The target is a DoxX family protein from Corynebacterium.

Target sequence: MSSDKARWGLTTLYTVAGFGHFVTPKPFEEIVPTYAPGTARFWNYLSGAGELGTAALLAAPNNKANKYGGLISAALLLAVWPGNFESVRQRLDRPWTEQIGWIARLPLQLPMIHASWKIWKGTTD

Starting binder sequence: PYRRTFELIRLGLRAGRSRKAAIDAAEGPEHSTPVDRFFDFYFDILIALVESSLAYLDRNGGSEEEEYHLMKQVVALLAP

Modelled complex:
């Protein structure tokens, strides 16, 4: 089964965001949760590399690569989701108009996780 | 400055939109799923935010601080 539309959406997102980590690291470093060991720079570059690697797997003309791209995508989204909650918690003293954007990204992650999981389970070797 | 980064993000998002539009044209729009509609909506918001930021900076010249604040809004929605 082909999930070209969902796979293409995730591929585009990871490609743009992944390159963004390297092109403009400072805004991405601010997302790194304070509880993460090491430097925000390290985690930013690691995340960027993981995102670009995921994009490559999802874009590859290979069903096995697409399948594992979906799994890695789901794992990445689940791994960063707790950090996104921490980002909201750290910004509770900000104006509500700024908070609504950060809060809105939390439920936006669910459809992406769902799509990633479907690619993992629905792609045949 | 962040202006080049805005332009690169815009280019990437529009390229992805164009490729999806070609797939939709080949398969027909009636095969759209809730996930497809989600990604359409998500990319619409991201493109609008990036293009609005660029239009603002083109008009006003934006300080580095203003560019950074606009970029943070884009990154907040773009970063998975």
């Amino acid at each position: 089964m082909s999930s070209d539309k969902a796979r293409w959406g995730l591929t585009t997102l990871y490609t743009v965001a992944g390159f963004g980590h390297f092109v403009t690291p400072k805004p991405f470093e601010e997302i790194v949760p304070t509880y993460a060991p090491g430097t925000a720079r390290f985690w930013n570059y690691l995340s960027g590399a993981g995102e670009l690697g995921t994009a490559a797997l999802l874009a590859a003309p290979n069903n096995k690569a697409n399948k594992y791209g979906g799994l890695i995508s789901a794992a990445l989204l689940l791994a960063v989701w707790p950090g996104n909650f921490e980002s909201v918690r750290q910004r509770l003293d900000r104006p509500w108009t700024e908070q609504i954007g950060w809060i809105a990204r939390l439920p936006l992650q669910l459809p992406m996780i769902h799509a990633s999981w479907k690619i993992w389970k629905g792609t045949t070797d | 400055p962040y202006r080049r980064t805005f332009e690169l993000i815009r280019l990437g998002l529009r390229a992805g939109r164009s490729r999806k539009a070609a797939i939709d044209a080949a398969e027909g729009p009636e095969h759209s799923t809730p996930v497809d509609r989600f990604f359409d909506f998500y990319f619409d918001i991201l493109i609008a935010l990036v293009e609005s930021s660029l239009a603002y900076l083109d008009r006003n010249g934006g300080s580095e601080e203003e560019e950074y604040h606009l970029m943070k809004q884009v990154v907040a929605l773009l970063a998975p």

All structures and binding changes here are computed predictions, not laboratory measurements.

What happens when the binder takes R19A and A76L together? Predicted affinity is essentially unchanged, so the parent sequence stays. Ala19 still touches the target's Trp8, as arginine did. Leu76, in the binder's third helix, keeps the backbone hydrogen bond to the target's Arg105 and adds contact with Gly101 and Trp102, for no net benefit.

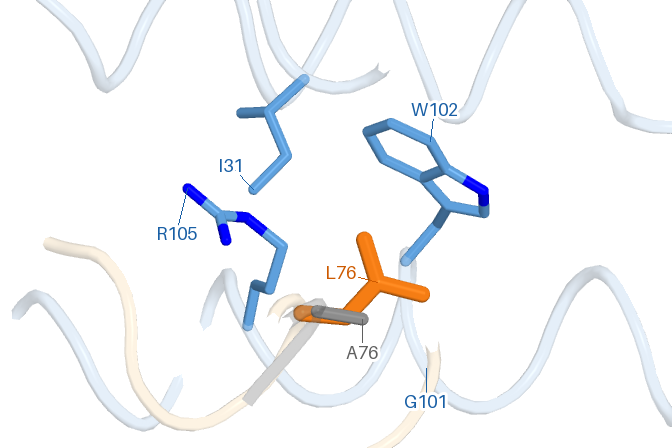
A76L near target Ile31, Gly101, Trp102 and Arg105, with the old side chain gray, the new one orange and target residues blue. The close-ups each come from a single predicted structure, whose polar contacts are dashed; the discussion ignores those that don't recur across predictions.

How does a mutant with G12Y, D24Y and Y42M fare? It scores below the parent sequence and is dropped. Tyr12 reaches the target's Thr15 and Val16, but Tyr24 gives up a salt bridge to Lys5. In the second helix, Met42 loses the tyrosine's hold on target Leu13 and Met112. Either loss could outweigh the added packing.

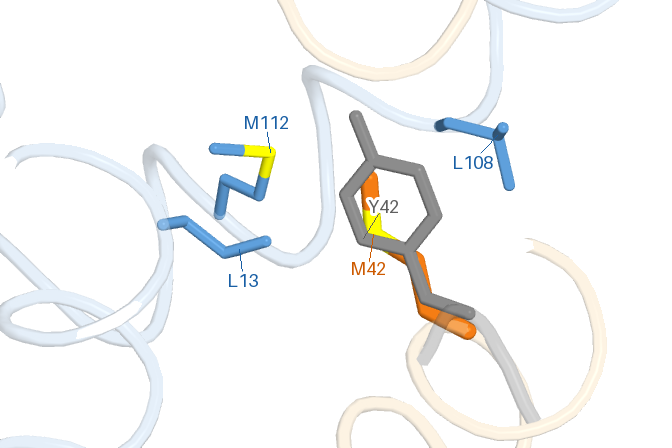
Y42M beside target Leu13, Leu108 and Met112.

What does K20L do in the first helix? It is predicted to strengthen binding, and this mutant becomes the parent sequence. The old lysine had no lasting contact, whereas leucine lies against the target's Lys5. It probably helps by offering a nonpolar surface to that side chain's hydrocarbon stem while removing a nearby positive charge.

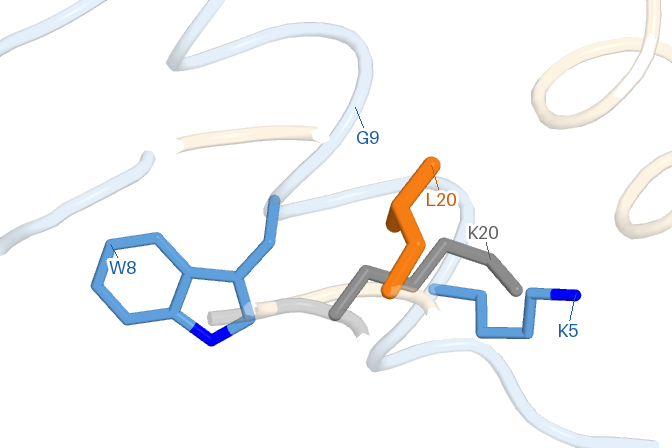
K20L with target Lys5, Trp8 and Gly9.

Suppose we combine R19I, D36A and P80I? Predicted affinity is lower, and the changes are discarded. Ile19 still meets the target's Trp8. Ala36 keeps touching Lys5 but loses Ser2, along with a negative charge suited to lysine. At the binder's tip, Ile80 trades target Glu51 for Leu77 and Met112. The cost cannot be assigned to any one change.

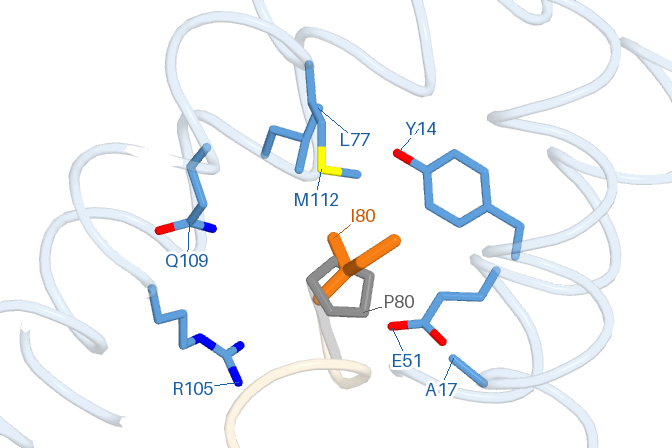
P80I among target Tyr14, Glu51, Leu77 and Met112.

What about L13R, I23V and L78I? This mutant scores far below the parent sequence, which stays. No reliable bound arrangement emerges, so we have only the old contacts to go on. The binder's Leu13 grazed target Thr12, Leu13 and Val16, Ile23 touched Asp4 and Lys5, and Leu78 rested on Val16 and Ala17. An arginine facing that largely nonpolar stretch is a plausible culprit.

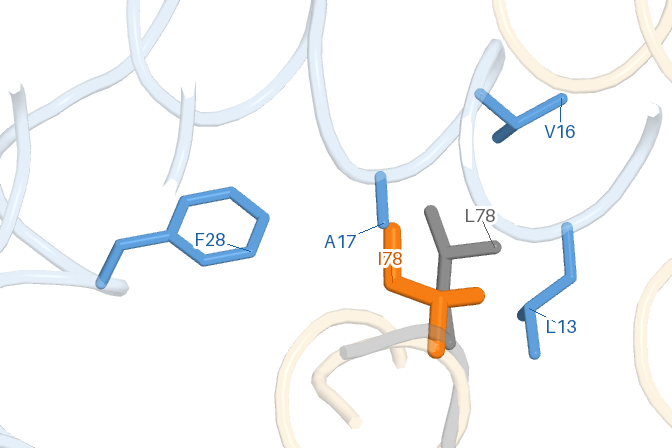
L78I near target Leu13, Val16, Ala17 and Phe28.

Does K72R, in the third helix, make a difference? Predicted affinity holds level, and the lysine is retained. Both side chains form a salt bridge with the target's Glu30, though arginine also comes near the like-charged Arg91. Either positive residue seems to serve.

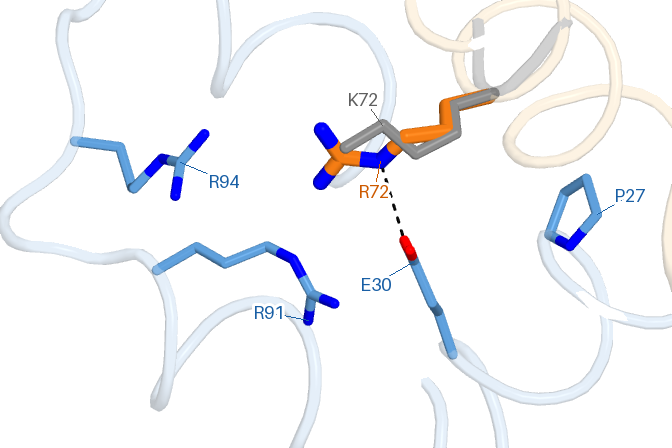
K72R with target Pro27, Glu30, Arg91 and Arg94.

And S52A, in the second helix? The mutant scores about even with the parent sequence and is not kept. Neither serine nor alanine makes steady contact with the target, which probably explains the indifference.

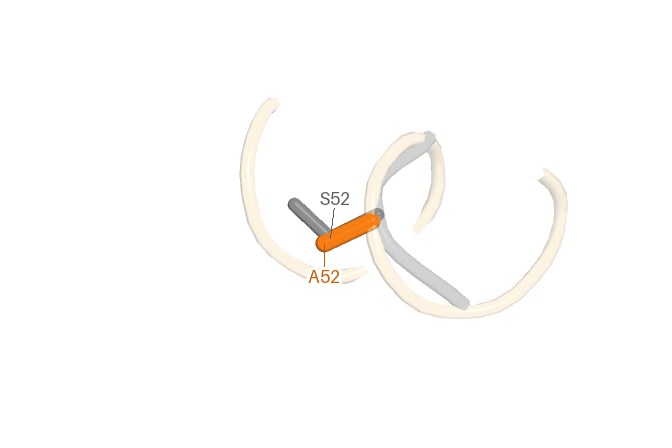
S52A, with no target residue close enough to draw.

What follows from R19I, V75A and A79L together? The trio is predicted to weaken binding and is set aside. Ile19 stays on the target's Trp8. Val75 covered target Pro27, Phe28 and Ile31, but the smaller alanine reaches only Phe28. Leu79 finds Met112 while giving up Phe28 and a backbone hydrogen bond to Arg105. A looser fit around Phe28 may be responsible.

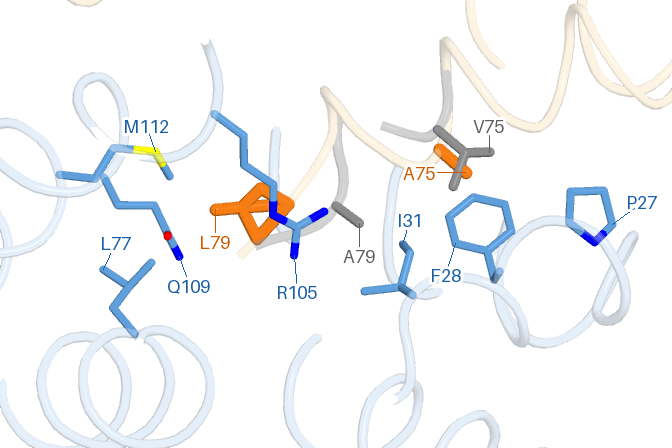
V75A and A79L near target Pro27, Phe28, Ile31, Arg105 and Met112.

How does the third helix respond to M71Q? Predicted affinity falls, so methionine stays. Glutamine preserves the contact with the target's Pro27 and even adds a hydrogen bond to Thr24. That bond perhaps fails to repay the cost of taking an amide out of water and placing it against a nonpolar ring.

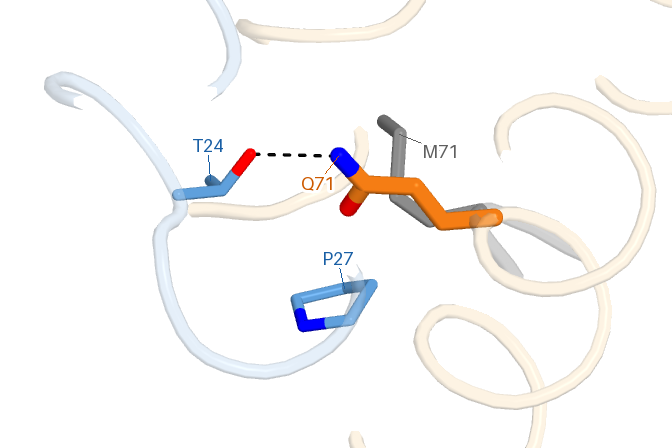
M71Q beside target Thr24 and Pro27.

Where do D36G and L78Y leave us? The mutant scores below the parent sequence, and neither change is adopted. Gly36 replaces packing against the target's Ser2 and Lys5 with a backbone hydrogen bond to Lys5. Tyr78 touches the same target Val16 and Ala17 as leucine. Glycine may loosen the second helix, or tyrosine may be too bulky.

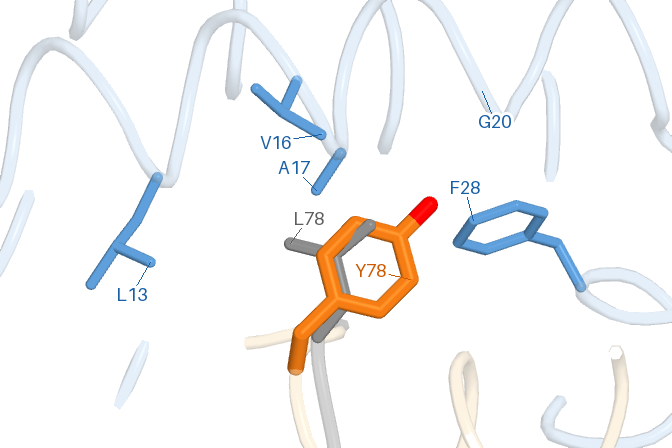
L78Y with target Leu13, Val16, Ala17, Gly20 and Phe28.

What do you expect from Y2K, E27A and A76G? Together they are predicted to strengthen binding, giving a new parent sequence. Lys2 abandons the tyrosine's contacts with target Thr24 and Pro27. Gly76 loses Trp102 but keeps the backbone bond to Arg105. Ala27 removes a negative charge that sat near the target's Asp4, and the binder's Ile23 now reaches Trp8. Relief of that repulsion is a reasonable explanation, though it is not tested alone.

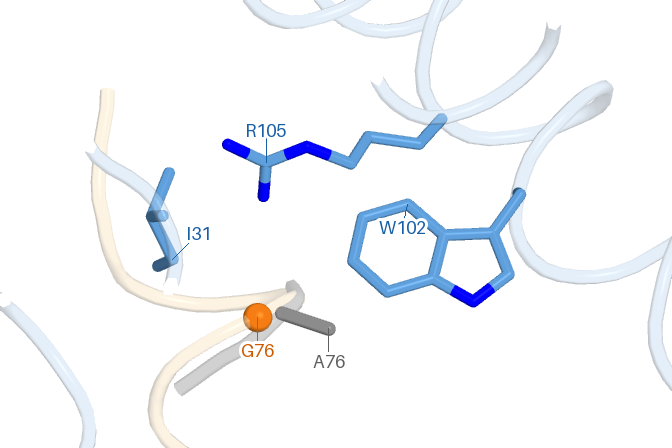
A76G near target Ile31, Trp102 and Arg105.

Now what of T33N, L78Y and P80Q? Predicted affinity is lower, and the parent sequence stands. Asn33, in a loop, gains a hydrogen bond to the target's Ser2, and Tyr78 adds Phe28. Gln80 picks up target Leu77, Met112 and a hydrogen bond to Gln109, but loses Glu51 and the backbone bond to Arg105. The binder's Met71 also leaves Thr24 and Pro27, so the new contacts may come at the expense of better ones.

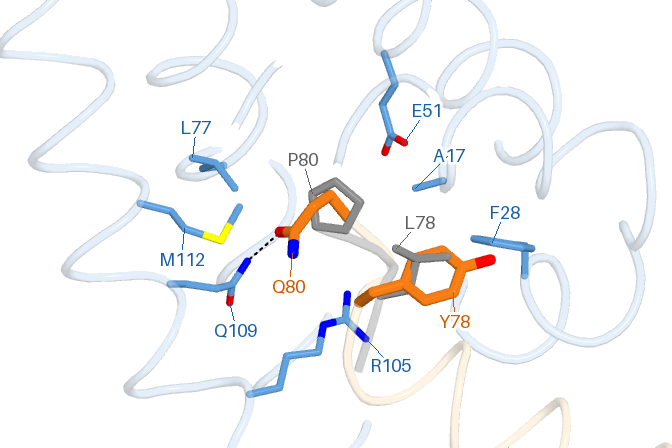
L78Y and P80Q among target Phe28, Glu51, Arg105, Gln109 and Met112.

What happens with I23P and F39V? The pair is predicted to weaken binding greatly and is not carried forward. Phe39, in the second helix, spanned the target's Ala6, Gly9, Leu10, Leu13 and Ala115, while valine touches only Lys5. Pro23 loses target Lys5 and Trp8, and the neighbouring Asp24 loses its salt bridge. Proline probably distorts the first helix, and valine looks too small to replace the ring.

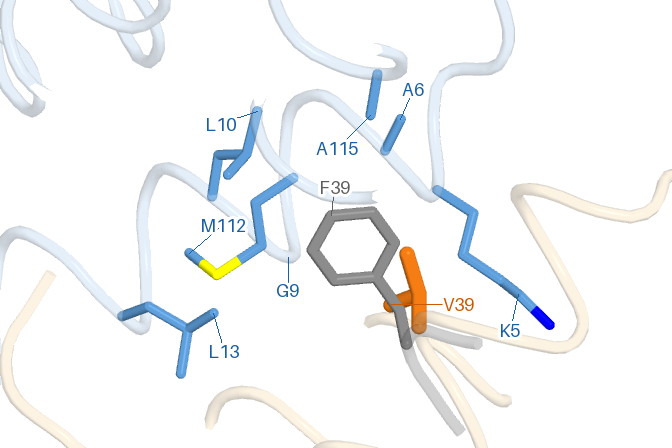
F39V with target Lys5, Ala6, Gly9, Leu10, Leu13 and Ala115.

How does K72R behave when paired with F6L? Predicted affinity is about the same, and the parent sequence is unchanged. Position 6, in the first helix, has no regular contact with either side chain. Arg72 again pairs with the target's Glu30 while approaching Arg91.

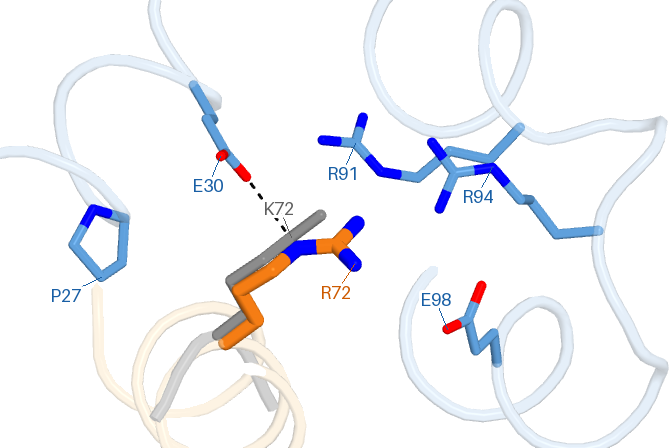
K72R beside target Glu30, Arg91, Arg94 and Glu98.

What comes of P1G and F43I? This mutant scores above the parent sequence and replaces it. Position 1 stays clear of the target. In the second helix, Phe43 touched target Gly9, Thr12 and Leu13, whereas isoleucine keeps only Thr12. However, the binder's Leu13 now packs against Val16, Leu20 reaches Gly9, and Ser32 hydrogen-bonds to Lys5. The smaller side chain may let its neighbours settle closer, although P1G could contribute.

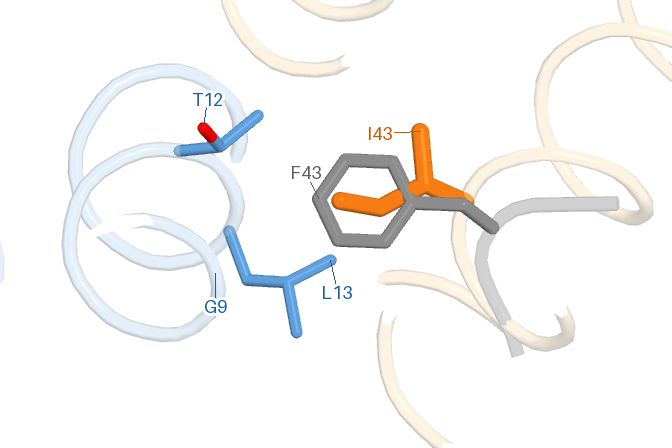
F43I near target Gly9, Thr12 and Leu13.

And if we introduce L13R, F38R and L46F? Predicted affinity is far lower, so the parent sequence is kept. The complex cannot be modelled with confidence. Previously, Leu13 lay on the target's Val16, Phe38 covered Leu108, Pro111 and Met112, and Leu46 only brushed the target's Leu13. Two arginines probably suit these greasy surfaces poorly. Both mutants containing L13R lose a dependable bound arrangement, though neither isolates it.

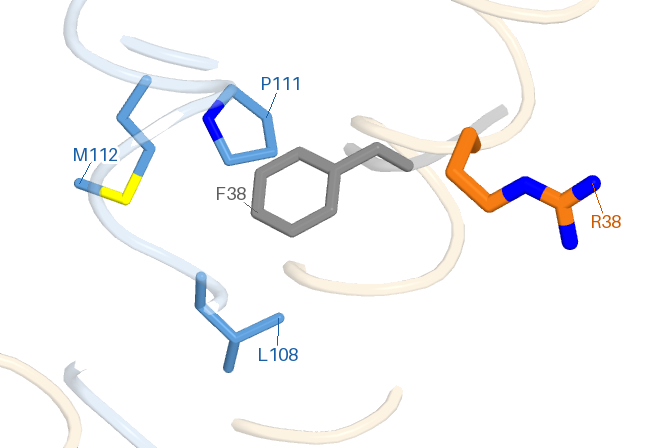
F38R facing target Leu108, Pro111 and Met112.

The best design carries P1G, Y2K, K20L, E27A, F43I and A76G. Its predicted affinity is far higher than that of the starting binder, and its interface is modelled confidently.

Final binder sequence: GKRRTFELIRLGLRAGRSRLAAIDAAAGPEHSTPVDRFFDFYIDILIALVESSLAYLDRNGGSEEEEYHLMKQVVGLLAP

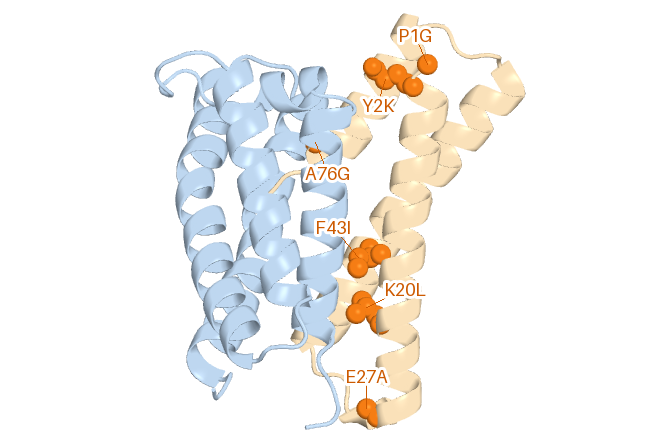
The final complex, with the target pale blue, the binder pale orange and side chains that differ from the start as orange spheres.

So what does this target want? The predictions favor a broad nonpolar face. The binder's aromatic Phe38, Phe39 and Tyr42 cover the target surface around Leu13, Leu108 and Met112, while the smaller isoleucine suffices at 43. Leu20 and Ile23 lie against target Lys5 and Trp8, and Leu13 and Leu78 against Val16. Met71, Val75, Ala79 and Pro80 fit around target Thr24, Pro27, Phe28 and Tyr14.

Charges are favored where they have partners: acidic Asp24 and Asp40 for the target's Lys5, and lysine or arginine at 72 for Glu30. The predictions argue against glutamine at 71 and, less directly because those changes came in groups, against an acid near the target's Asp4, arginine on the nonpolar face, proline within the first helix, shrinking Phe39 or Val75, and enlarging the binder's last three residues.